# Mutating a nanobody against ribosomal protein bS16

The target is bacterial small ribosomal subunit protein bS16: MIKIRLSRHGMKKKPFYQIIIANVRSSRNGKFIERVGFFNPFAKKNEEKIRISTKRIQYWLEKGAKKTNRIKNLLIQFKKISSNNIKI

The starting binder is this nanobody, numbered sequentially along its chain: QVQLQESGGGLVQAGGSLRLSCAASEHLSSFDALGWFRQAPGKEREFVAAIYVVFDSTYYADSVKGRFTISRDNAKRTQYLQMSSLKPEDTAVYYCAAADYISIQFGERHFDYWGQGTQVTVSS

The predicted pose of the binder on its target:
Amino acid sequence: MIKIRLSRHGMKKKPFYQIIIANVRSSRNGKFIERVGFFNPFAKKNEEKIRISTKRIQYWLEKGAKKTNRIKNLLIQFKKISSNNIKI
Amino acid sequence: QVQLQESGGGLVQAGGSLRLSCAASEHLSSFDALGWFRQAPGKEREFVAAIYVVFDSTYYADSVKGRFTISRDNAKRTQYLQMSSLKPEDTAVYYCAAADYISIQFGERHFDYWGQGTQVTVSS
């Protein structure tokens, strides 16, 4: 089974997440098929907070990949903040 | 080699309407985001509207919300900006843009490809 998931990096209490495509049966820690973005909840004013290759995510979903609950929630929040109230 | 080409600019009276077109050298589904920006004389280039392609969702600057509509025609490899209820402050060079990712930020730095611009002038 292939999953789209967050991969935690950074420091304790200051996480940075990569958005990755990974085989759930892989026994090797940190191994993944493709990185398709990042999410930095602690991004500074001059840093990019989120970047998503949505075309790559769509490709993997069409190949049967499943989103984790954390990915589902991230995408929902992303849609809310970008709807009719775009902030920079 | 991505090329974007705007057309449809011109002179229009206040309260009028105008539709801008932007032809792309590639299928629009090859981009993650499509957009329009504008730049008035002496001002910085500002965001107008965007489409997130995979979500098929649209976004607008507050100054144009309710008056402008971004859309696309994938078969024609063309995105559009339908402008209605035009005001003199909408006078600017309008640029189409595209990107290979999406972000919650719609700044000039978040788009990868740009057209040459088309002039829109709104007279009172």

All structures and outcomes here come from computational predictions of the binding interface rather than from measurements.

## Variant 1

Q: Could you assess whether p.Gln105Arg makes this a better or a worse binder?

A: A far worse one, by prediction. The binder's Gln105, in CDR3, only grazes the target loop of Glu47, Glu48 and Lys49. Arginine might seem suited to those glutamates, but the variant cannot be placed reliably, so no contacts explain the loss. The starting design remains the incumbent.

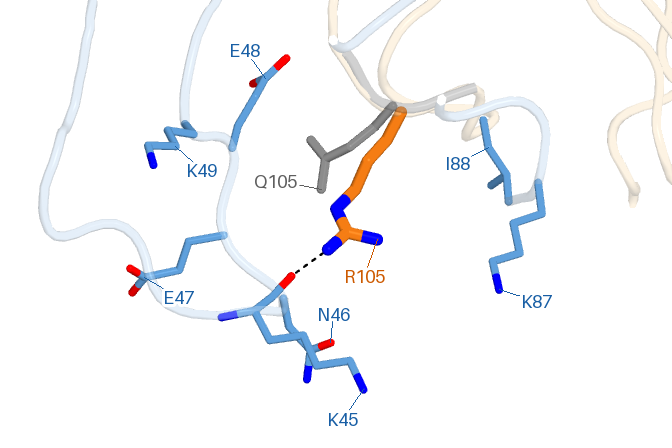
The p.Gln105Arg site, with the old side chain gray, the new one orange and target residues, including Glu47, Glu48 and Lys49, blue. Throughout, dashed lines are the polar contacts of just the one model drawn; only those that persist from model to model count as bonds in the text.

## Variant 2

Q: Does p.Tyr59Trp leave the nanobody binding better or worse than the incumbent?

A: Better, as modelled. In CDR2, Tyr59 rests against the target's Ser82 and Ile86, whereas tryptophan meets its Phe78, perhaps because the broader ring suits that aromatic surface. The binder also shifts: its Phe55 reaches target Leu75, its Ser57 and Gln105 hydrogen-bond to the target backbone at Phe78 and Glu47 respectively, and its Ile104 leaves target Ile81. The mutation is carried forward.

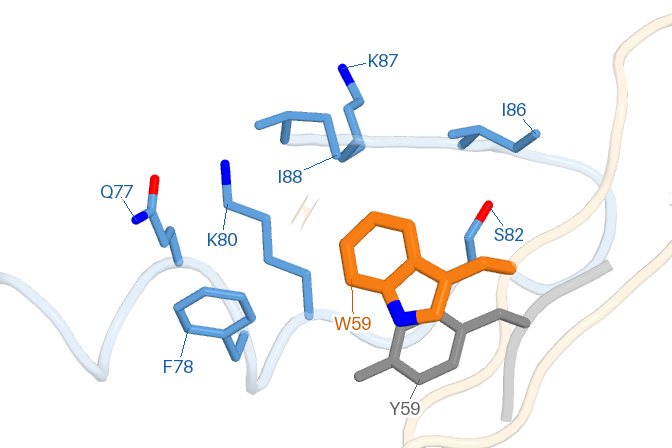
The p.Tyr59Trp site beside target Phe78, Ser82 and Ile86.

## Variant 3

Q: Judge p.Trp59Tyr/p.Ser103Val: does binding drop, climb or hold?

A: Predicted binding drops steeply. The first mutation removes the tryptophan lying against target Phe78. The second replaces CDR3's Ser103, which hydrogen-bonds to the backbone of target Ile50, with a side chain that has no hydroxyl. No dependable complex emerges, and either mutation could contribute. The incumbent stays.

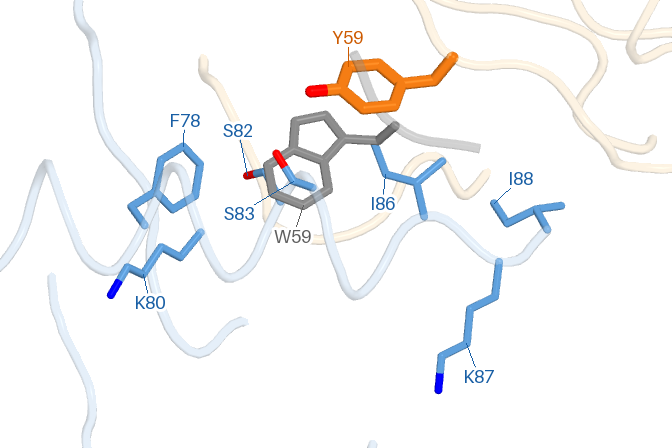
The p.Trp59Tyr site near target Phe78, Ser82 and Ile86.

## Variant 4

Q: What's the verdict on p.Phe31Tyr/p.Ser57Ile?

A: Unfavorable, with much weaker binding expected. Phe31 in CDR1 merely brushes target Lys55, while Ser57 in CDR2 hydrogen-bonds to the backbone of target Phe78. An isoleucine side chain cannot make that bond, but the variant's placement is uncertain and neither mutation is tested alone. Both are discarded.

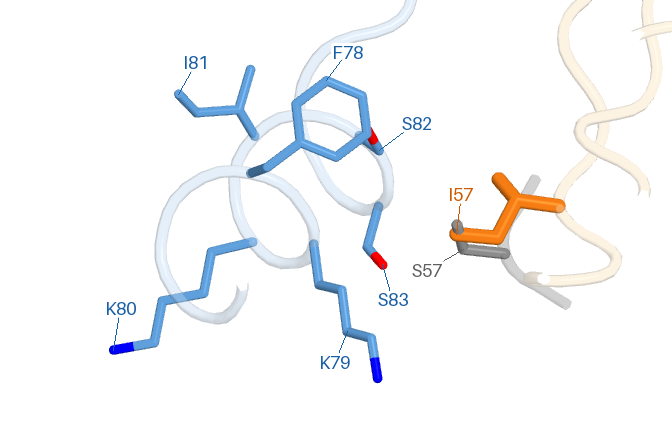
The p.Ser57Ile site beside target Phe78, Lys79 and Ser82.

## Variant 5

Q: How does p.Phe55Gln/p.Asp56Asn alter the interaction between binder and target?

A: The computed interaction is greatly diminished. CDR2's Phe55 nestles among the target's Thr54, Leu75, Phe78 and Lys79, while the binder's Asp56 has no consistent partner. The variant finds no convincing fit. Putting polar glutamine on a largely nonpolar patch is a plausible cause, though losing the aspartate's charge may also matter. The incumbent stands.

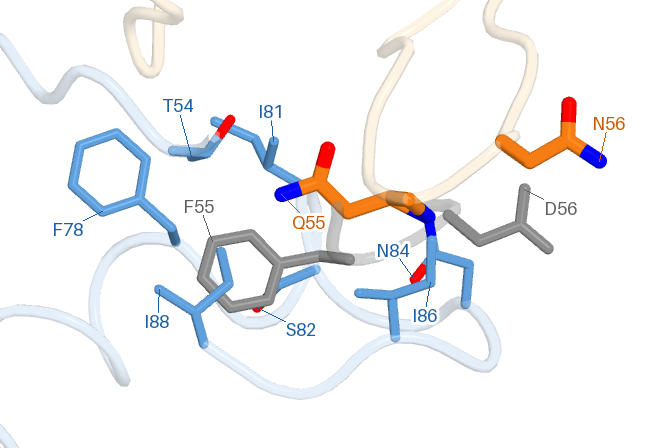
The p.Phe55Gln/p.Asp56Asn sites with target Thr54, Phe78 and Ile81.

## Variant 6

Q: Say we engineer p.Val54His/p.Tyr101Glu into the binder. Gain, loss or no real change?

A: A large predicted loss. Val54 in CDR2 sits against the target's Thr54, Lys55 and Gln58. Tyr101 in CDR3 lies along target Arg51 and hydrogen-bonds to both it and target Glu48. Glutamate could in principle pair with the arginine, but it sacrifices the ring, and histidine may crowd valine's space. With no trustworthy arrangement to inspect, these remain guesses. Neither mutation is kept.

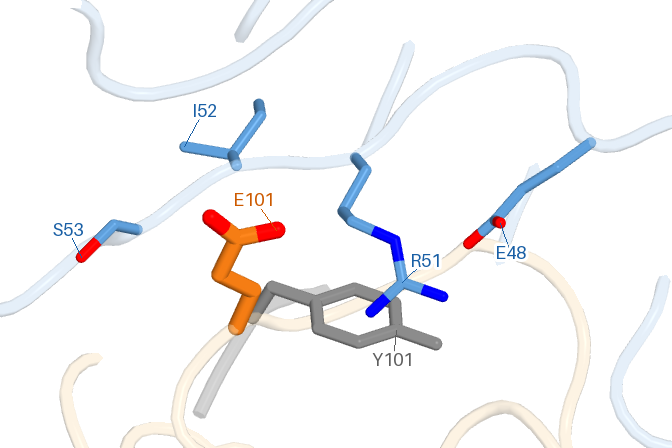
The p.Tyr101Glu site near target Glu48 and Arg51.

## Variant 7

Q: Would p.Phe31Gln/p.Gln105Trp turn this into a better or a worse binder?

A: A much worse binder is predicted. The binder's Phe31 hardly reaches target Lys55, but its Gln105 now hydrogen-bonds to the target backbone at Glu47 and Lys49 and leans on Glu48 between them. Bulky tryptophan lacks the amide for those bonds, which may be why the variant has no clear placement, although position 31 could share the blame. The incumbent is unchanged.

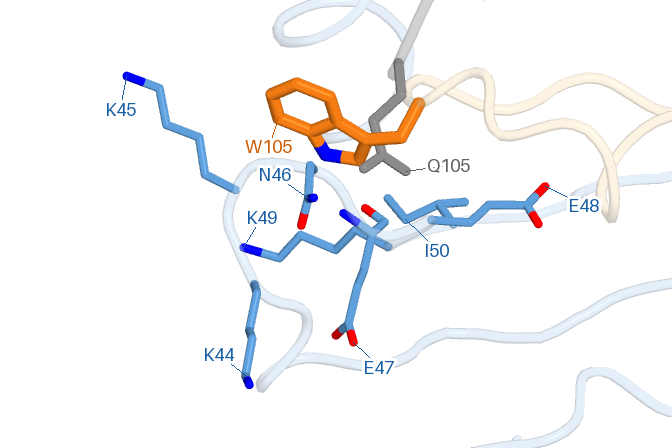
The p.Gln105Trp site beside the target stretch from Lys44 to Ile50.

## Variant 8

Q: Can you tell me whether p.Trp59Val/p.His110Lys binds better or worse than the incumbent?

A: Far worse, according to the prediction. The binder's Trp59 touches target Phe78, and His110 in CDR3 touches target Glu48. Valine offers much less surface than tryptophan, and any attraction between lysine and the glutamate apparently fails to secure a well-defined complex. The pair is dropped.

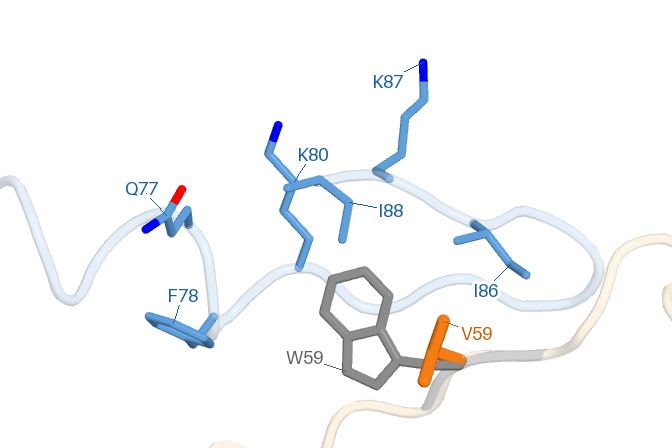
The p.Trp59Val site, overlaid on the earlier design's pose, near target Phe78 and Ile86.

## Variant 9

Q: Judge p.Trp59Lys/p.His110Lys: does binding fall, rise or stay level?

A: It falls sharply in the model. The binder rings that meet target Phe78 and Glu48 both become flexible, positive side chains, and the binding geometry is left unresolved. Extra positive charge may suit this lysine-rich target poorly. Since variants 8 and 9 share p.His110Lys, neither isolates position 59. The incumbent holds.

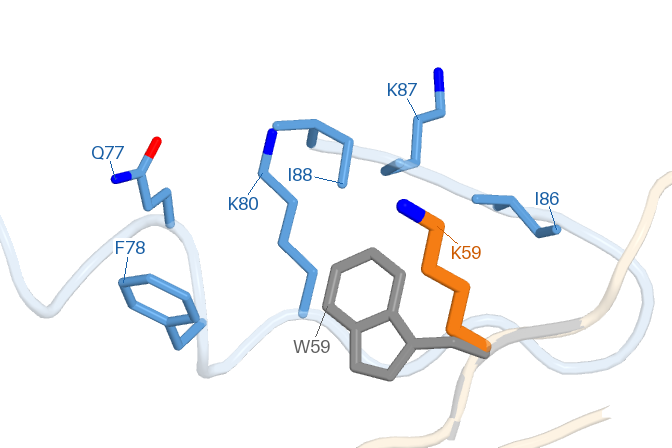
The p.Trp59Lys site, overlaid on the earlier design's pose, near target Phe78, Lys80 and Lys87.

## Variant 10

Q: What's the verdict on p.Ile104Thr?

A: Favorable: predicted binding improves greatly. Ile104 in CDR3 presses against the target's Ile50 and Phe78. Threonine keeps both contacts, reaches target Ile81, hydrogen-bonds to the target backbone at Lys49 and Ile50, and adds a main-chain bond with Ile50. Its methyl and hydroxyl seem to suit a spot where nonpolar side chains border exposed backbone.

The binder shifts as well. Its Ser103 now touches and hydrogen-bonds to target Glu48, and its Gln105 bonds to the backbone of target Lys45. In exchange, its Phe55 leaves target Thr54 and Leu75, and its Ser57 loses the bond to target Phe78. This variant becomes the incumbent.

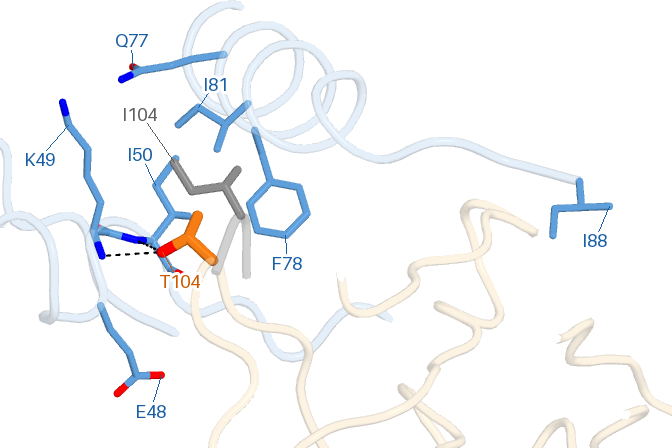
The p.Ile104Thr site among target Lys49, Ile50, Phe78 and Ile81.

## Variant 11

Q: What does p.Ile102Val/p.Ser103Gly do to the interaction?

A: The modelled interaction is severely weakened. CDR3's Ile102 pairs its backbone with target Ile52 and contacts the target's Ile52, Thr54 and Phe78, while the binder's Ser103 hydrogen-bonds to target Glu48. Valine trims one carbon; glycine removes the hydroxyl and may loosen the loop. The variant settles into no reliable position and is set aside.

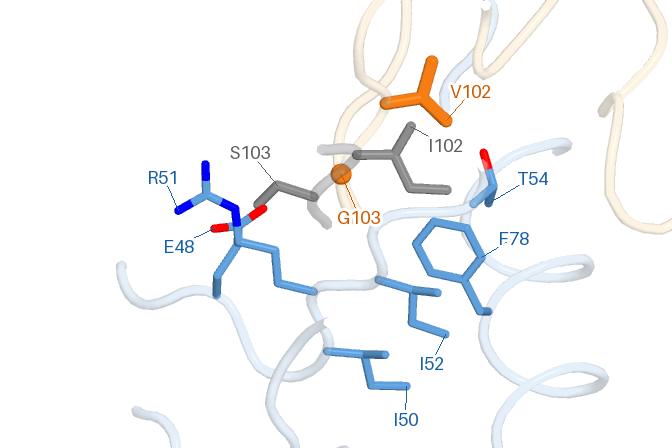
The p.Ile102Val/p.Ser103Gly sites with target Glu48, Ile52, Thr54 and Phe78.

## Variant 12

Q: Suppose we introduce p.Gln105Asn/p.Phe106Trp. Gain, loss or no real change?

A: A heavy loss, as computed. Asparagine at binder position 105 still touches the target's Glu47 and Glu48 but lacks glutamine's hydrogen bonds to the target backbone at Lys45 and Glu47, probably because it is shorter. Next door in CDR3, Phe106 skims target Asn85, and tryptophan finds no lasting contact. The two effects cannot be separated, and the incumbent stays.

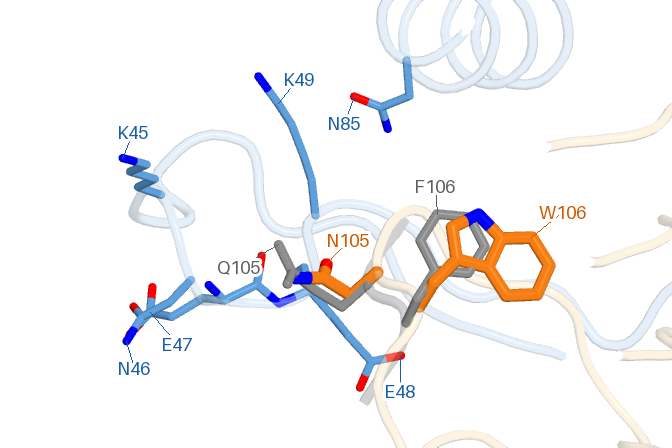
The p.Gln105Asn/p.Phe106Trp sites with target Lys45, Glu47, Glu48 and Asn85.

## Variant 13

Q: Could you assess whether p.Ile102Val/p.His110Tyr yields a better or a worse binder?

A: A better binder, by prediction. The binder's Val102 gives up target Thr54 but retains the backbone pairing with target Ile52 and the contacts with it and target Phe78. Its Tyr110 rests on target Glu48, as histidine does. Elsewhere, framework Phe47 reaches target Ile86, binder Trp59 gains target Lys79, and binder Phe55 trades that lysine for target Thr54.

Both mutations are carried forward, and neither earns sole credit. Valine's acceptability here suggests that glycine is the main trouble in variant 11.

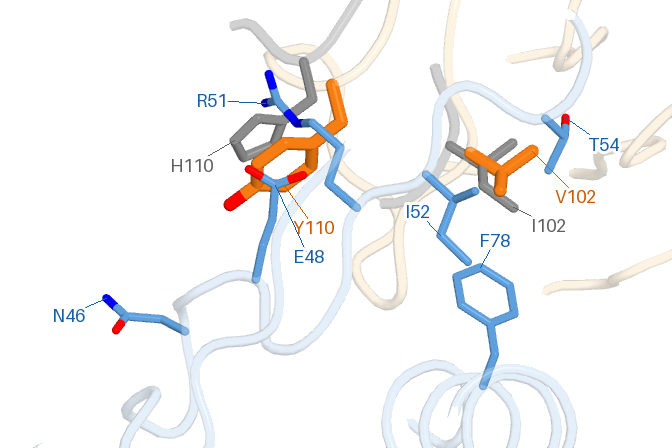
The p.Ile102Val/p.His110Tyr sites with target Glu48, Ile52 and Phe78.

## Variant 14

Q: Does p.Ser30Thr leave binding better or worse than the incumbent's?

A: Neither; predicted binding looks about equal. Ser30 in CDR1 has only a glancing contact with target Lys55. Threonine hydrogen-bonds to that lysine through its own backbone, and the binder's Tyr110 gains a bond to the backbone of target Asn46. These additions bring no clear benefit, and the mutation is not kept.

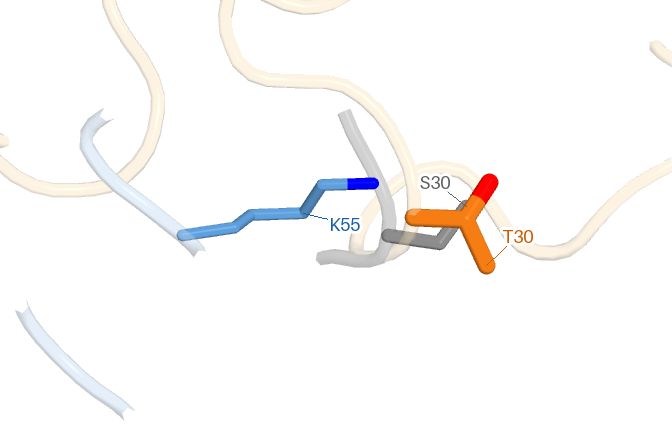
The p.Ser30Thr site beside target Lys55.

## Variant 15

Q: Judge p.Phe31Ser: does binding drop, climb or hold?

A: It holds about steady in the model. Serine, like phenylalanine, only brushes target Lys55, so this CDR1 ring appears dispensable. The binder's Val53 gains contact with the same lysine, and its Tyr110 bonds to the backbone of target Asn46. This tolerance hints that the accompanying mutations drive the losses in variants 4 and 7. The incumbent remains.

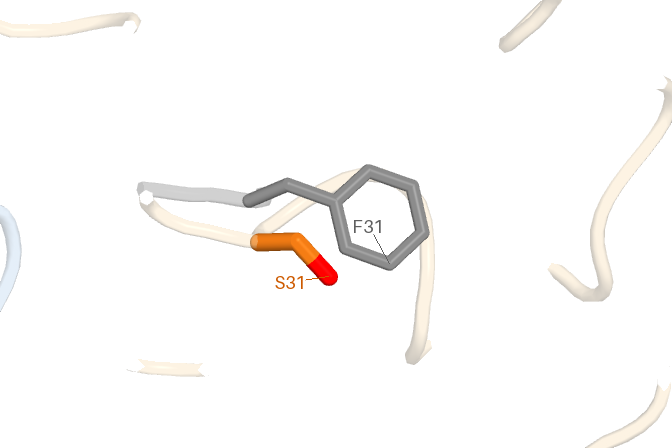
The p.Phe31Ser site, with no target residue close enough to be drawn.

## Variant 16

Q: What's the verdict on p.Ser103Tyr?

A: Unfavorable, with far weaker predicted binding. The binder's Ser103 touches and hydrogen-bonds to target Glu48, and lies between two CDR3 residues that pair with the target's backbone. With tyrosine, no credible docking emerges. A large ring probably cannot fit without disturbing that close pairing, so serine stays.

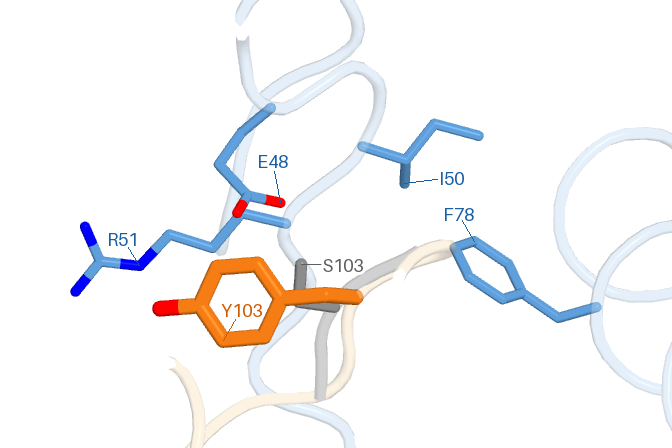
The p.Ser103Tyr site near target Glu48, Ile50 and Arg51.

## Variant 17

Q: How does p.Phe55Asn/p.Ser103Lys change the interaction?

A: The expected interaction is much diminished. Asparagine removes the binder ring covering the target's Thr54, Leu75 and Phe78. Lysine replaces the small serine bonded to target Glu48, bringing a complementary charge but also length, with target Arg51 nearby. The variant's position is uncertain, and either change could be responsible. Neither is retained.

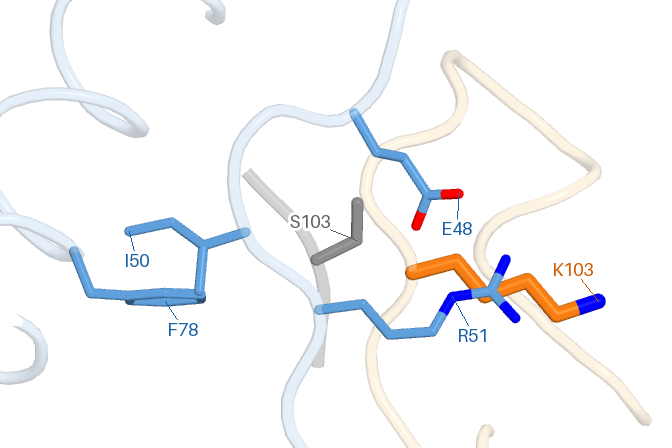
The p.Ser103Lys site, overlaid on the earlier design's pose, near target Glu48 and Arg51.

## Variant 18

Q: Say we build p.Tyr101Arg into the binder. Gain, loss or no real change?

A: A large computed loss. The binder's Tyr101 lies against target Arg51 and hydrogen-bonds to it. Arginine would remove the aromatic face and set one positive charge beside another, a likely reason that the complex can no longer be modelled with confidence. The incumbent keeps its tyrosine.

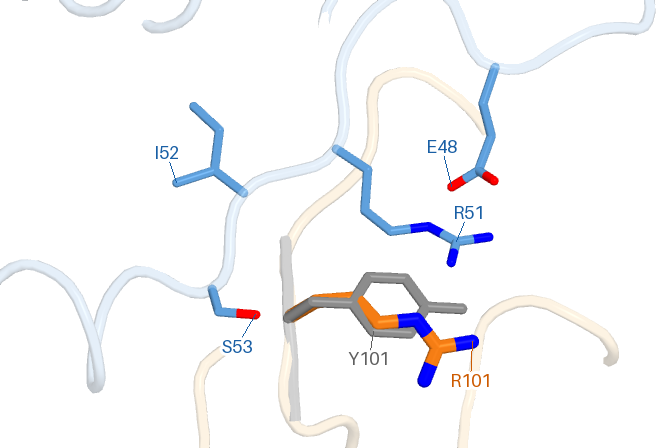
The p.Tyr101Arg site near target Glu48, Arg51 and Ser53.

## Variant 19

Q: Would p.Val102Pro/p.Tyr110Leu make this a better or a worse binder?

A: A far worse binder, as predicted. The binder's Val102 shares a main-chain hydrogen bond with target Ile52, and proline, lacking an amide hydrogen, tends to disrupt such pairing. Leucine also removes the binder ring resting on target Glu48. No dependable structure emerges to distinguish these explanations, and the incumbent stands.

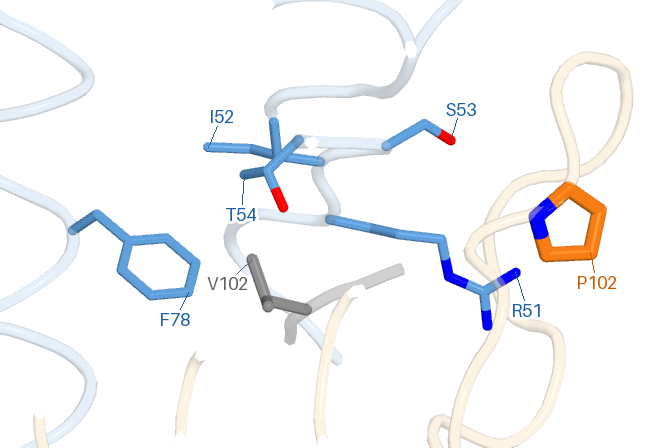
The p.Val102Pro site, overlaid on the earlier design's pose, beside target Ile52, Thr54 and Phe78.

## The resulting design and the target's preferences

The best design overall is variant 13, which carries p.Tyr59Trp/p.Ile102Val/p.Ile104Thr/p.His110Tyr relative to the start. It is predicted to bind far better than the starting nanobody, with a confidently modelled interface.

Its sequence is: QVQLQESGGGLVQAGGSLRLSCAASEHLSSFDALGWFRQAPGKEREFVAAIYVVFDSTWYADSVKGRFTISRDNAKRTQYLQMSSLKPEDTAVYYCAAADYVSTQFGERYFDYWGQGTQVTVSS

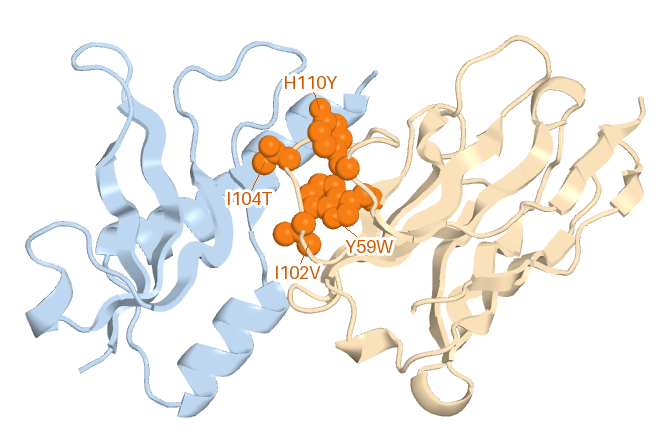
The whole final complex, with the target pale blue, the binder pale orange and side chains that differ from the start as orange spheres.

The predictions favor a CDR3 that pairs with the target's strand at Ile50 and Ile52 through compact residues. That means a branched nonpolar side chain at binder position 102, serine at 103 to bond with target Glu48, and threonine at 104, the clearest single gain, to combine nonpolar contact with hydrogen bonds. On either side, binder Tyr101 offers a ring and a hydrogen bond to target Arg51, and binder Gln105 extends an amide to the target loop's backbone. Histidine or tyrosine at binder position 110 rests against target Glu48.

Along the target's helical surface, the predictions favor aromatic side chains in CDR2. Binder Tyr52 and Phe55 cover target Phe78, while binder Trp59 ends up against the target's Lys79, Ser82, Ser83 and Ile86. The binder's Asp32 and Val54 engage target Thr54 and Lys55, though neither is varied alone.

The predictions disfavor arginine at binder positions 101 and 105 and a bulky ring at 103. Paired mutations also caution, less firmly, against polar replacements for the binder's Phe55, nonaromatic residues at 59 or 110, proline at 102, glycine at 103 and a shorter amide at 105. Binder positions 30 and 31 tolerate the single mutations tried but offer no predicted gain.